Shaping a minibinder for a gamma-glutamylcyclotransferase family protein

This site poses a problem of mixed chemistry. Its helices and loops present tyrosine rings, charged side chains and backbone polar groups close together, so a binder has to cover greasy surface without stranding groups that need hydrogen bonds. The target is a gamma-glutamylcyclotransferase family protein from Eubacteriales, possibly just one domain of it. All structures and binding outcomes here are predicted, not measured.

Target sequence: MKLYIAYGSNLNVEQMKHRCPTAKLVGTGTLENCILDFRCMSSLAFATIHSKVGHYVPVAYWEIDRTAEYTLDVYEGYPRLYDKQLLPITKDGKTQKAIIYVMNELATPGLPSRSYVQTIYKGYLDLGLNVKDLEKICENCGFSLRDML

Starting binder, 77 residues: RRSRLSEEDRRDRIDAIERIIRDYKRQVRRRSDSEDSRRNRRRLRRLEAALKRFKRNGESALDEFLEVFREAFGVPA

Each trial modifies the working design, meaning the best so far, and is compared with it. Substitutions are always in the binder.

Trial 1 is R to P at position 13, in the first helix, where the arginine only grazes target Y70 and D73. The prediction: a much worse binder. No reliable bound arrangement emerges, plausibly because proline lacks the backbone NH that a helix needs here. The starting design stays.

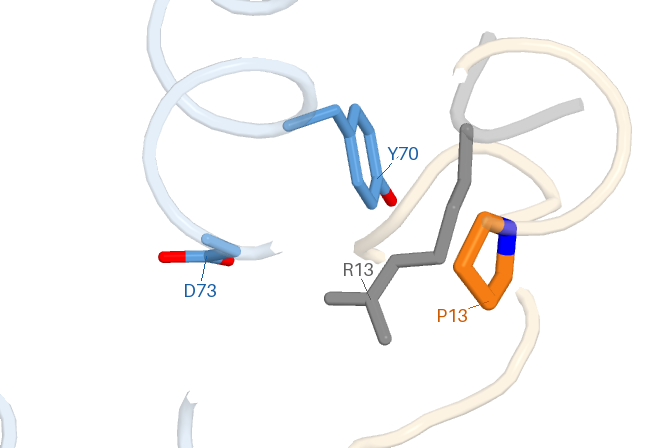
R to P at position 13 near target Y70 and D73, with the old side chain gray, the new one orange and target residues blue. These views use one predicted model apiece and draw its polar contacts as dashes; the discussion ignores those that don't recur across predictions.

Trial 2 is V to N at position 75, in the tail loop, where valine has little contact with target F46 and Y75. For predicted binding, this is highly beneficial. N75 hydrogen bonds to target Q15, makes backbone hydrogen bonds with S9 and R19, and rests against Y116. An amide probably suits these polar surroundings better than valine does. Farther away, binder E59 engages target R80, while hydrogen bonds to Y70 and T71 disappear. This becomes the working design.

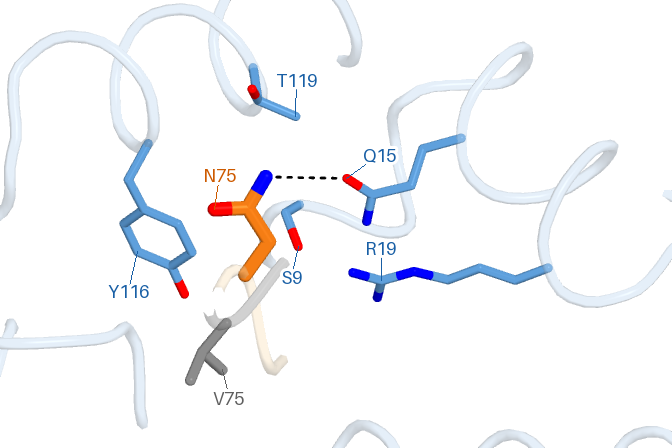
V to N at position 75 with target S9, Q15, R19, Y116 and T119, the old binder overlaid on the new pose.

Trial 3 is A to E at position 16, where the first helix sets a methyl against target Y70. If this substitution were made, binding would probably be compromised. The glutamate hydrogen bonds to target T71 and touches V74, but binder R13 loses its packing with target Y78. A longer, charged side chain may nudge the helix out of place, and alanine stays.

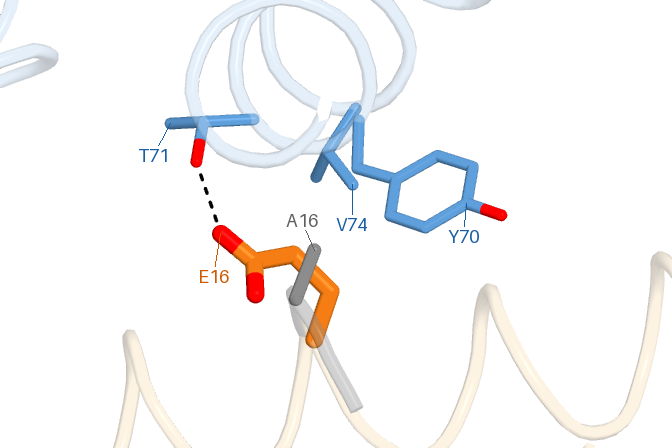
A to E at position 16 with target Y70, T71 and V74.

Trial 4 is R to Y at position 13. The arginine now lies against target D73, V74 and Y78, forming a salt bridge to D73 and a hydrogen bond to the Y78 backbone. The prediction: a much better binder. Tyrosine keeps that hydrogen bond and the packing with D73 and V74, and binder D9 regains target Y70. A rigid ring may cover this patch well enough to outweigh the lost salt bridge. Y13 joins N75 in the working design.

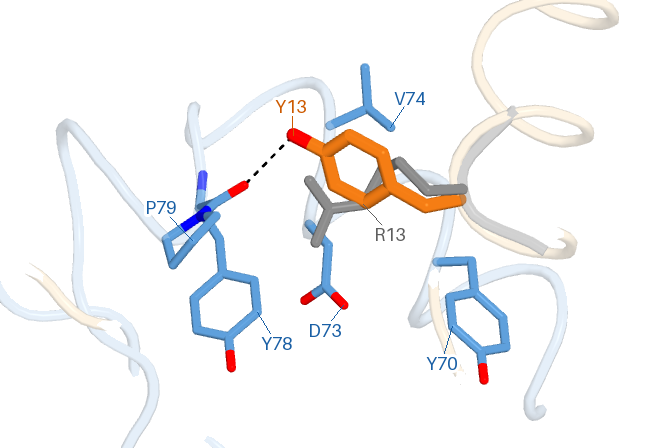
R to Y at position 13 with target Y70, D73, V74, Y78 and P79.

Trial 5 is D to P at position 12, a first-helix residue resting on target Y70. In the model, this is harmful to binding. Proline still touches Y70, but binder D9 loses that ring and binder I20 loses target T71, suggesting a disturbed helix. It is not kept.

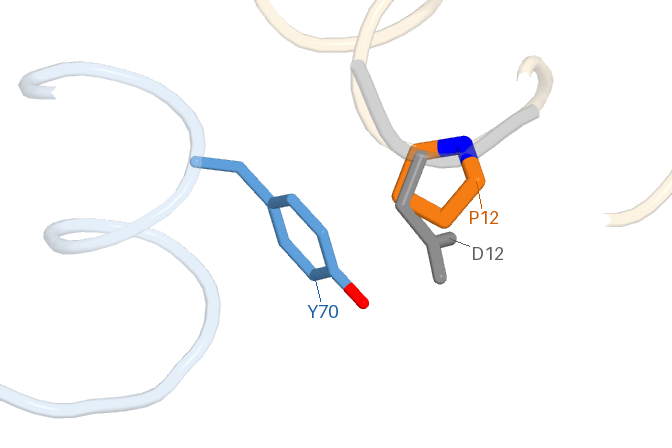
D to P at position 12 with target Y70.

Trial 6 combines D to E at position 9, Y to R at 13, L to F at 66 and R to F at 70. D9 hydrogen bonds to target Y70, and Y13 covers D73 and V74. In the third helix, L66 meets target G77 and R80, and R70 meets F46 and L81. With these changes, binding would probably be badly compromised. Both phenylalanines find contacts and R13 recovers its salt bridge, but E9 has no stable partner and the tail loses a backbone bond to target S9. Undoing trial 4 likely contributes, though blame cannot be apportioned. None is kept.

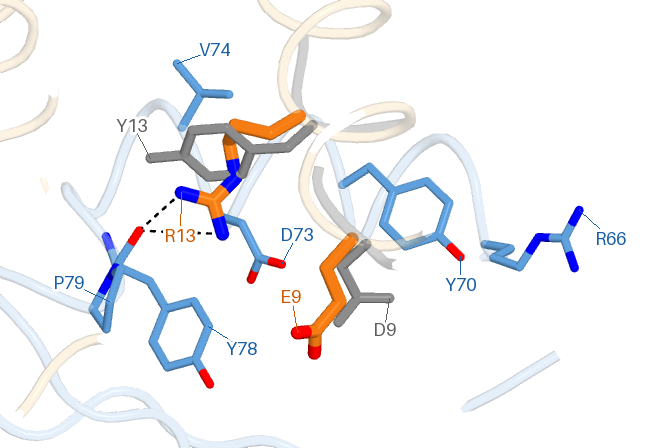
Y to R at position 13 and D to E at 9 with target R66, Y70, D73, V74, Y78 and P79.

Trial 7 is L to S at position 66, where leucine covers target G77 and R80. The prediction: a worse binder. Serine hardly reaches G77, and binder E59 loses a backbone bond to R80. Glycine leaves the target backbone exposed, and a small polar side chain probably cannot cover it. Leucine stays.

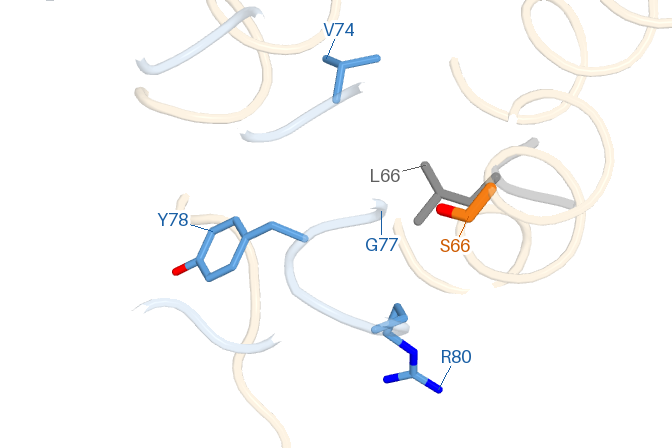
L to S at position 66 with target V74, G77, Y78 and R80.

Trial 8 is A to V at position 77. This terminal residue nestles against target Y7, A47 and Y82, with backbone bonds to G8, S9 and E76. For predicted binding, the substitution is inconsequential. Valine preserves all this and adds a backbone bond to target N10. The grip seems to depend largely on the main chain, which both residues supply. Alanine stays.

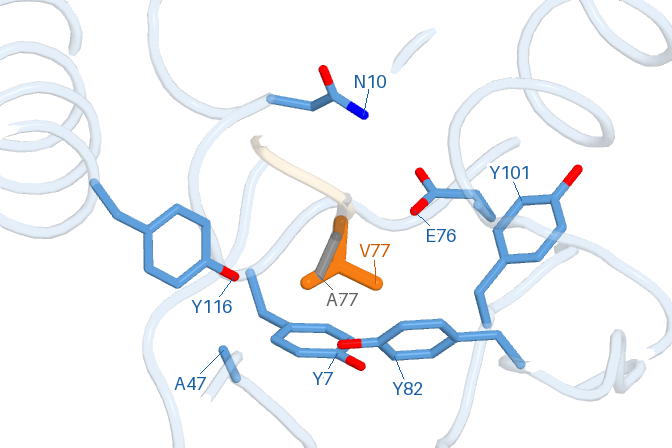
A to V at position 77 with target Y7, N10, A47, E76, Y82, Y101 and Y116.

Trial 9 is D to E at position 9 alone, replacing the aspartate that hydrogen bonds to target Y70. Binding would probably be untouched. Glutamate switches to target Y78 while binder D12 bonds to Y70, apparently an even trade. D9 stays, and this substitution alone does not account for trial 6.

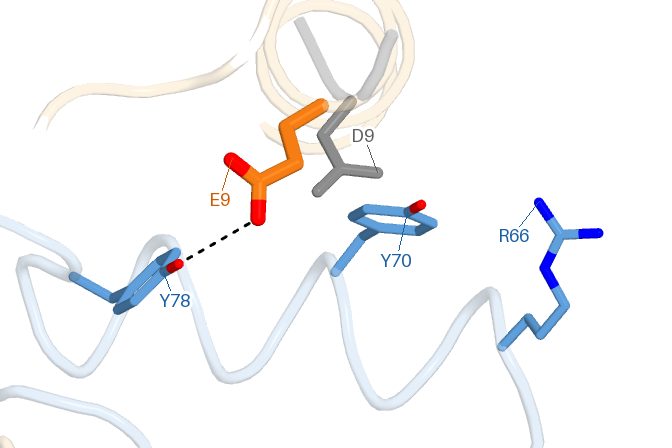
D to E at position 9 with target R66, Y70 and Y78.

Trial 10 combines S to K at position 3, D to P at 12, R to E at 29 and G to P at 74. S3, in the opening loop, hydrogen bonds to target D83, and D12 rests on Y70. R29 has no lasting target contact, and G74 skims target R19. The prediction: a better binder. K3 lies along target P79 and D83 and makes a backbone bond to R80. P12 still meets Y70, E29 stays clear, and P74 brushes F46 and Y116. Binder R70 also gains a bond to the target Y75 backbone. Better seating of the ends may offset the proline that hurt in trial 5, but no single substitution can take credit. All four enter the working design.

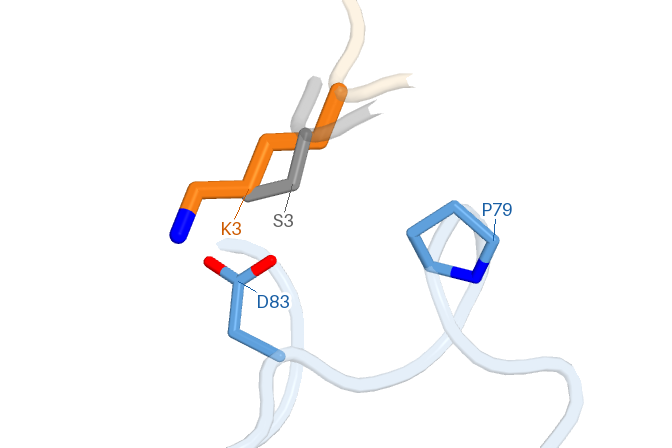
S to K at position 3 with target P79 and D83.

Trial 11 combines R to N at position 19, D to E at 23, L to E at 62 and L to V at 66. In the first helix, R19 and D23 hydrogen bond to target T71 and H18 respectively. Both leucines flank target R80, with L66 also covering G77. For predicted binding, the set is harmful. E62 gains a salt bridge to R80, but N19 loses contact, E23 touches H18 without bonding, and V66 misses G77. Those losses may together outweigh the new charge pair. The set is dropped.

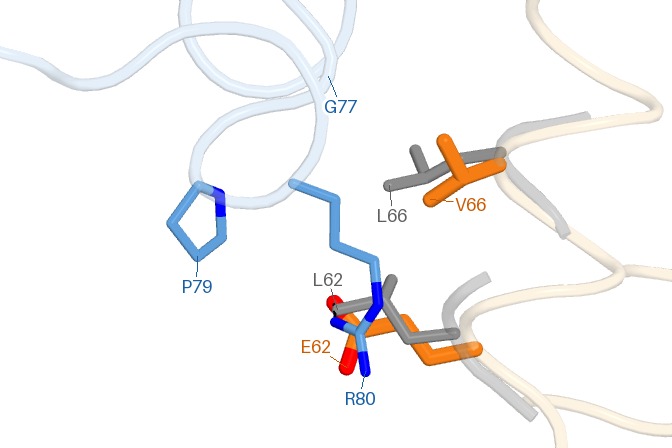
L to V at position 66 and L to E at 62 with target G77, P79 and R80.

Trial 12 combines L to G at position 5, Y to F at 13, R to H at 19 and R to Y at 70. L5, in the opening loop, rests on target Y78 and P79. The other three hydrogen bond to the target's Y78 backbone, T71 and Y75 backbone, respectively. Binding would probably be severely compromised. All three bonds vanish, G5 and H19 lose their footing, and the new tyrosine lies on target G77 and L81. The accumulated losses are a plausible cause, and nothing carries forward.

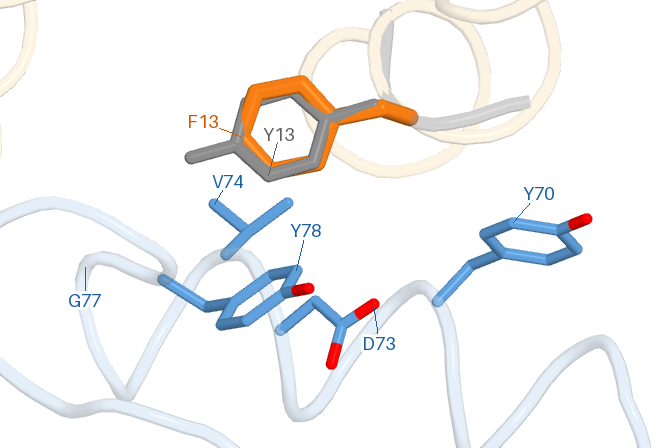
Y to F at position 13 with target Y70, D73, V74, G77 and Y78.

Trial 13 is I to A at position 17, where the first helix touches target V74. The prediction: no appreciable change in binding. Alanine still reaches V74, so the extra bulk seems dispensable. The working design retains isoleucine.

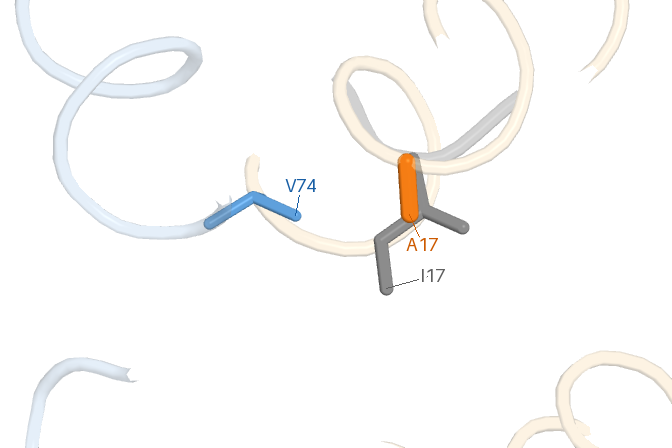
I to A at position 17 with target V74.

Trial 14 combines L to M at position 5, D to S at 9, I to V at 17 and L to R at 62. The original residues meet the target at Y78 and P79, Y70, V74 and R80, respectively. In the model, this set is harmful to binding. V17 keeps its contact, but M5 disengages, S9 scarcely reaches Y70, and binder Y13 loses target Y78. R62 also puts positive charge beside target R80. Repulsion and a looser hold on Y78 could both matter. None is adopted.

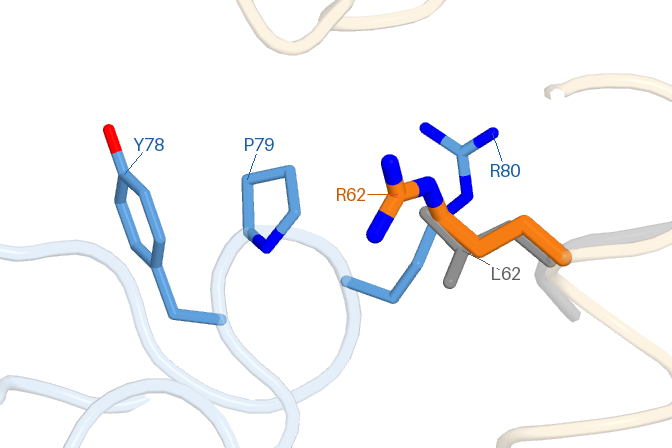
L to R at position 62 with target Y78, P79 and R80.

Trial 15 combines L to N at position 5, L to F at 66, F to Y at 69 and F to L at 73. L5 covers target Y78 and P79, and L66 covers G77 and R80. Both phenylalanines touch target Y75, with F69 also on V74. Binding would probably be greatly compromised. N5 disengages, F66 extends to target Y78, Y69 bonds to the V74 backbone, and L73 moves to F46. Neither Y69 nor L73 touches Y75, so disrupted hydrophobic packing is one possible cause. The set is discarded.

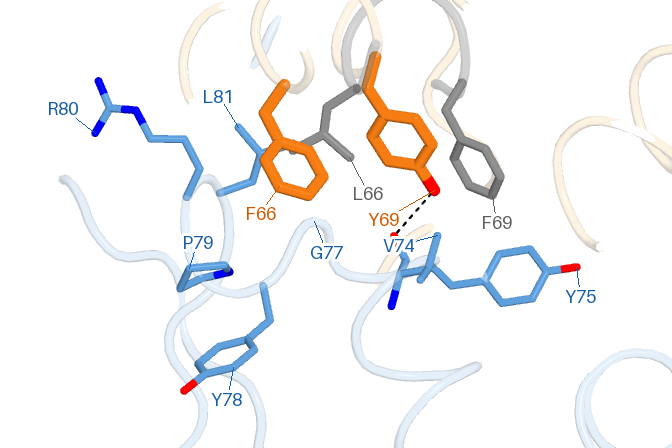
L to F at position 66 and F to Y at 69 with target V74, Y75, G77, Y78, P79, R80 and L81.

Trial 16 is E to N at position 59, a third-helix residue forming a salt bridge with target R80. The prediction: essentially unchanged binding. Asparagine makes a backbone hydrogen bond to R80 instead, suggesting that this charge pair is replaceable. E59 stays.

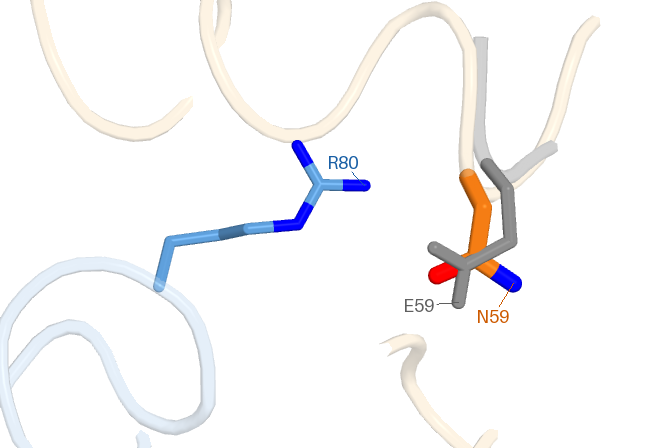
E to N at position 59 with target R80.

Trial 17 is R to L at position 2, where the opening loop holds an arginine against the like-charged target R80. For predicted binding, this is inconsequential. Leucine only brushes target R80, N104 and L106. Any relief from repulsion may be small at an exposed chain end, or cancelled by lost packing. R2 stays.

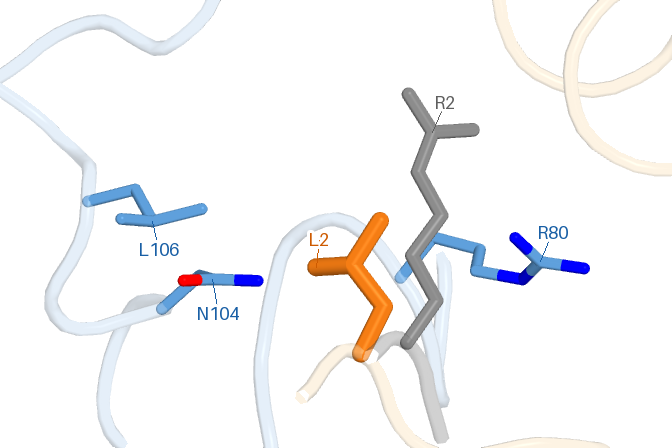
R to L at position 2 with target R80, N104 and L106.

Trial 18 is R to L at position 70, where arginine touches target F46 and hydrogen bonds to the Y75 backbone. With leucine here, binding would probably be compromised. It meets target F46 and L81 but cannot donate that bond, and binder D9 and Y13 lose contacts too. The site likely benefits from a long side chain with a polar tip, and arginine stays.

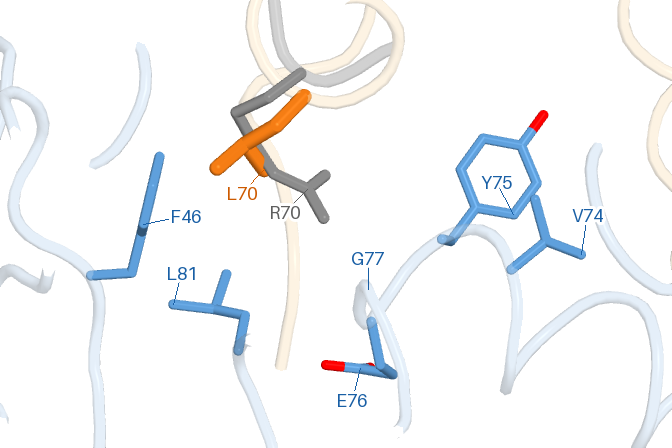
R to L at position 70 with target F46, V74, Y75, E76, G77 and L81.

Trial 19 is L to I at position 66, again over target G77 and R80. The prediction: about the same binding. Isoleucine keeps both contacts, unlike serine or valine, which suggests that a hydrophobe of this size is what counts. Leucine stays.

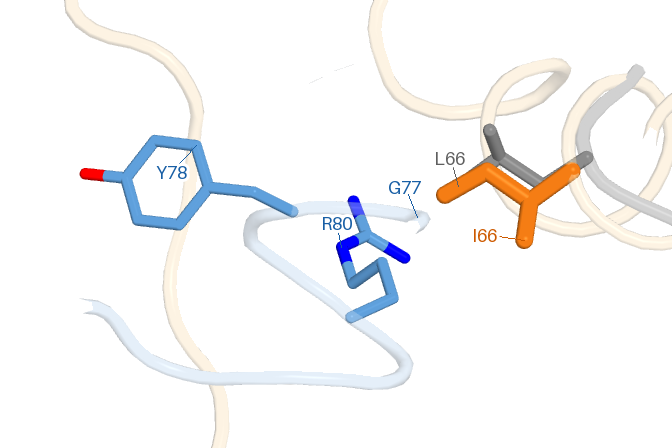
L to I at position 66 with target G77, Y78 and R80.

The best design overall comes from trial 10, carrying K3, P12, Y13, E29, P74 and N75. Its modelled interface is confident, and it is predicted to bind far better than the start.

Final sequence: RRKRLSEEDRRPYIDAIERIIRDYKRQVERRSDSEDSRRNRRRLRRLEAALKRFKRNGESALDEFLEVFREAFPNPA

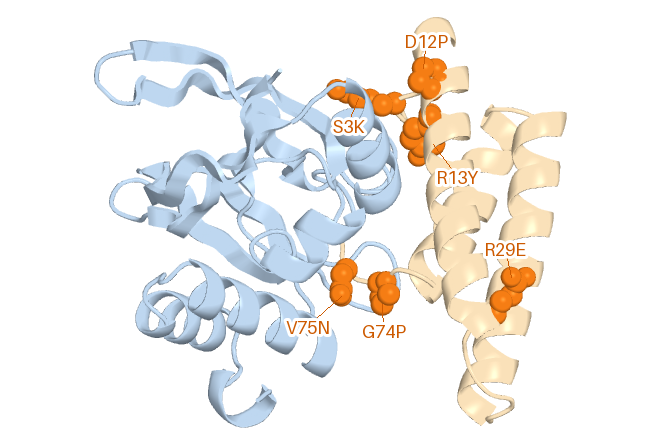
The final complex, with the target pale blue, the binder pale orange and side chains that differ from the start as orange spheres.

The predictions favor a binder that covers the target's Y70 to R80 stretch with two helices and hydrogen bonds its tail around target G8 and S9. The clearest preferences are asparagine at binder position 75, beside target Q15 and R19, and tyrosine at 13, over target D73 and V74. They also favor a small residue at 16, leucine or isoleucine at 66, and arginine over leucine at 70. Keeping binder L5, R19, F69 and F73 looks prudent, although these change only in groups. Positions 2, 9, 17, 59 and 77 each tolerate the single substitution tried.

The models argue against proline at 13, glutamate at 16 and serine at 66. Proline at 12 is unfavorable alone, despite its place in the best design, and phenylalanine at 66 is suspect but never isolated. Across this site, an added salt bridge or hydrogen bond is no guarantee of better predicted binding, especially when neighboring contacts are lost.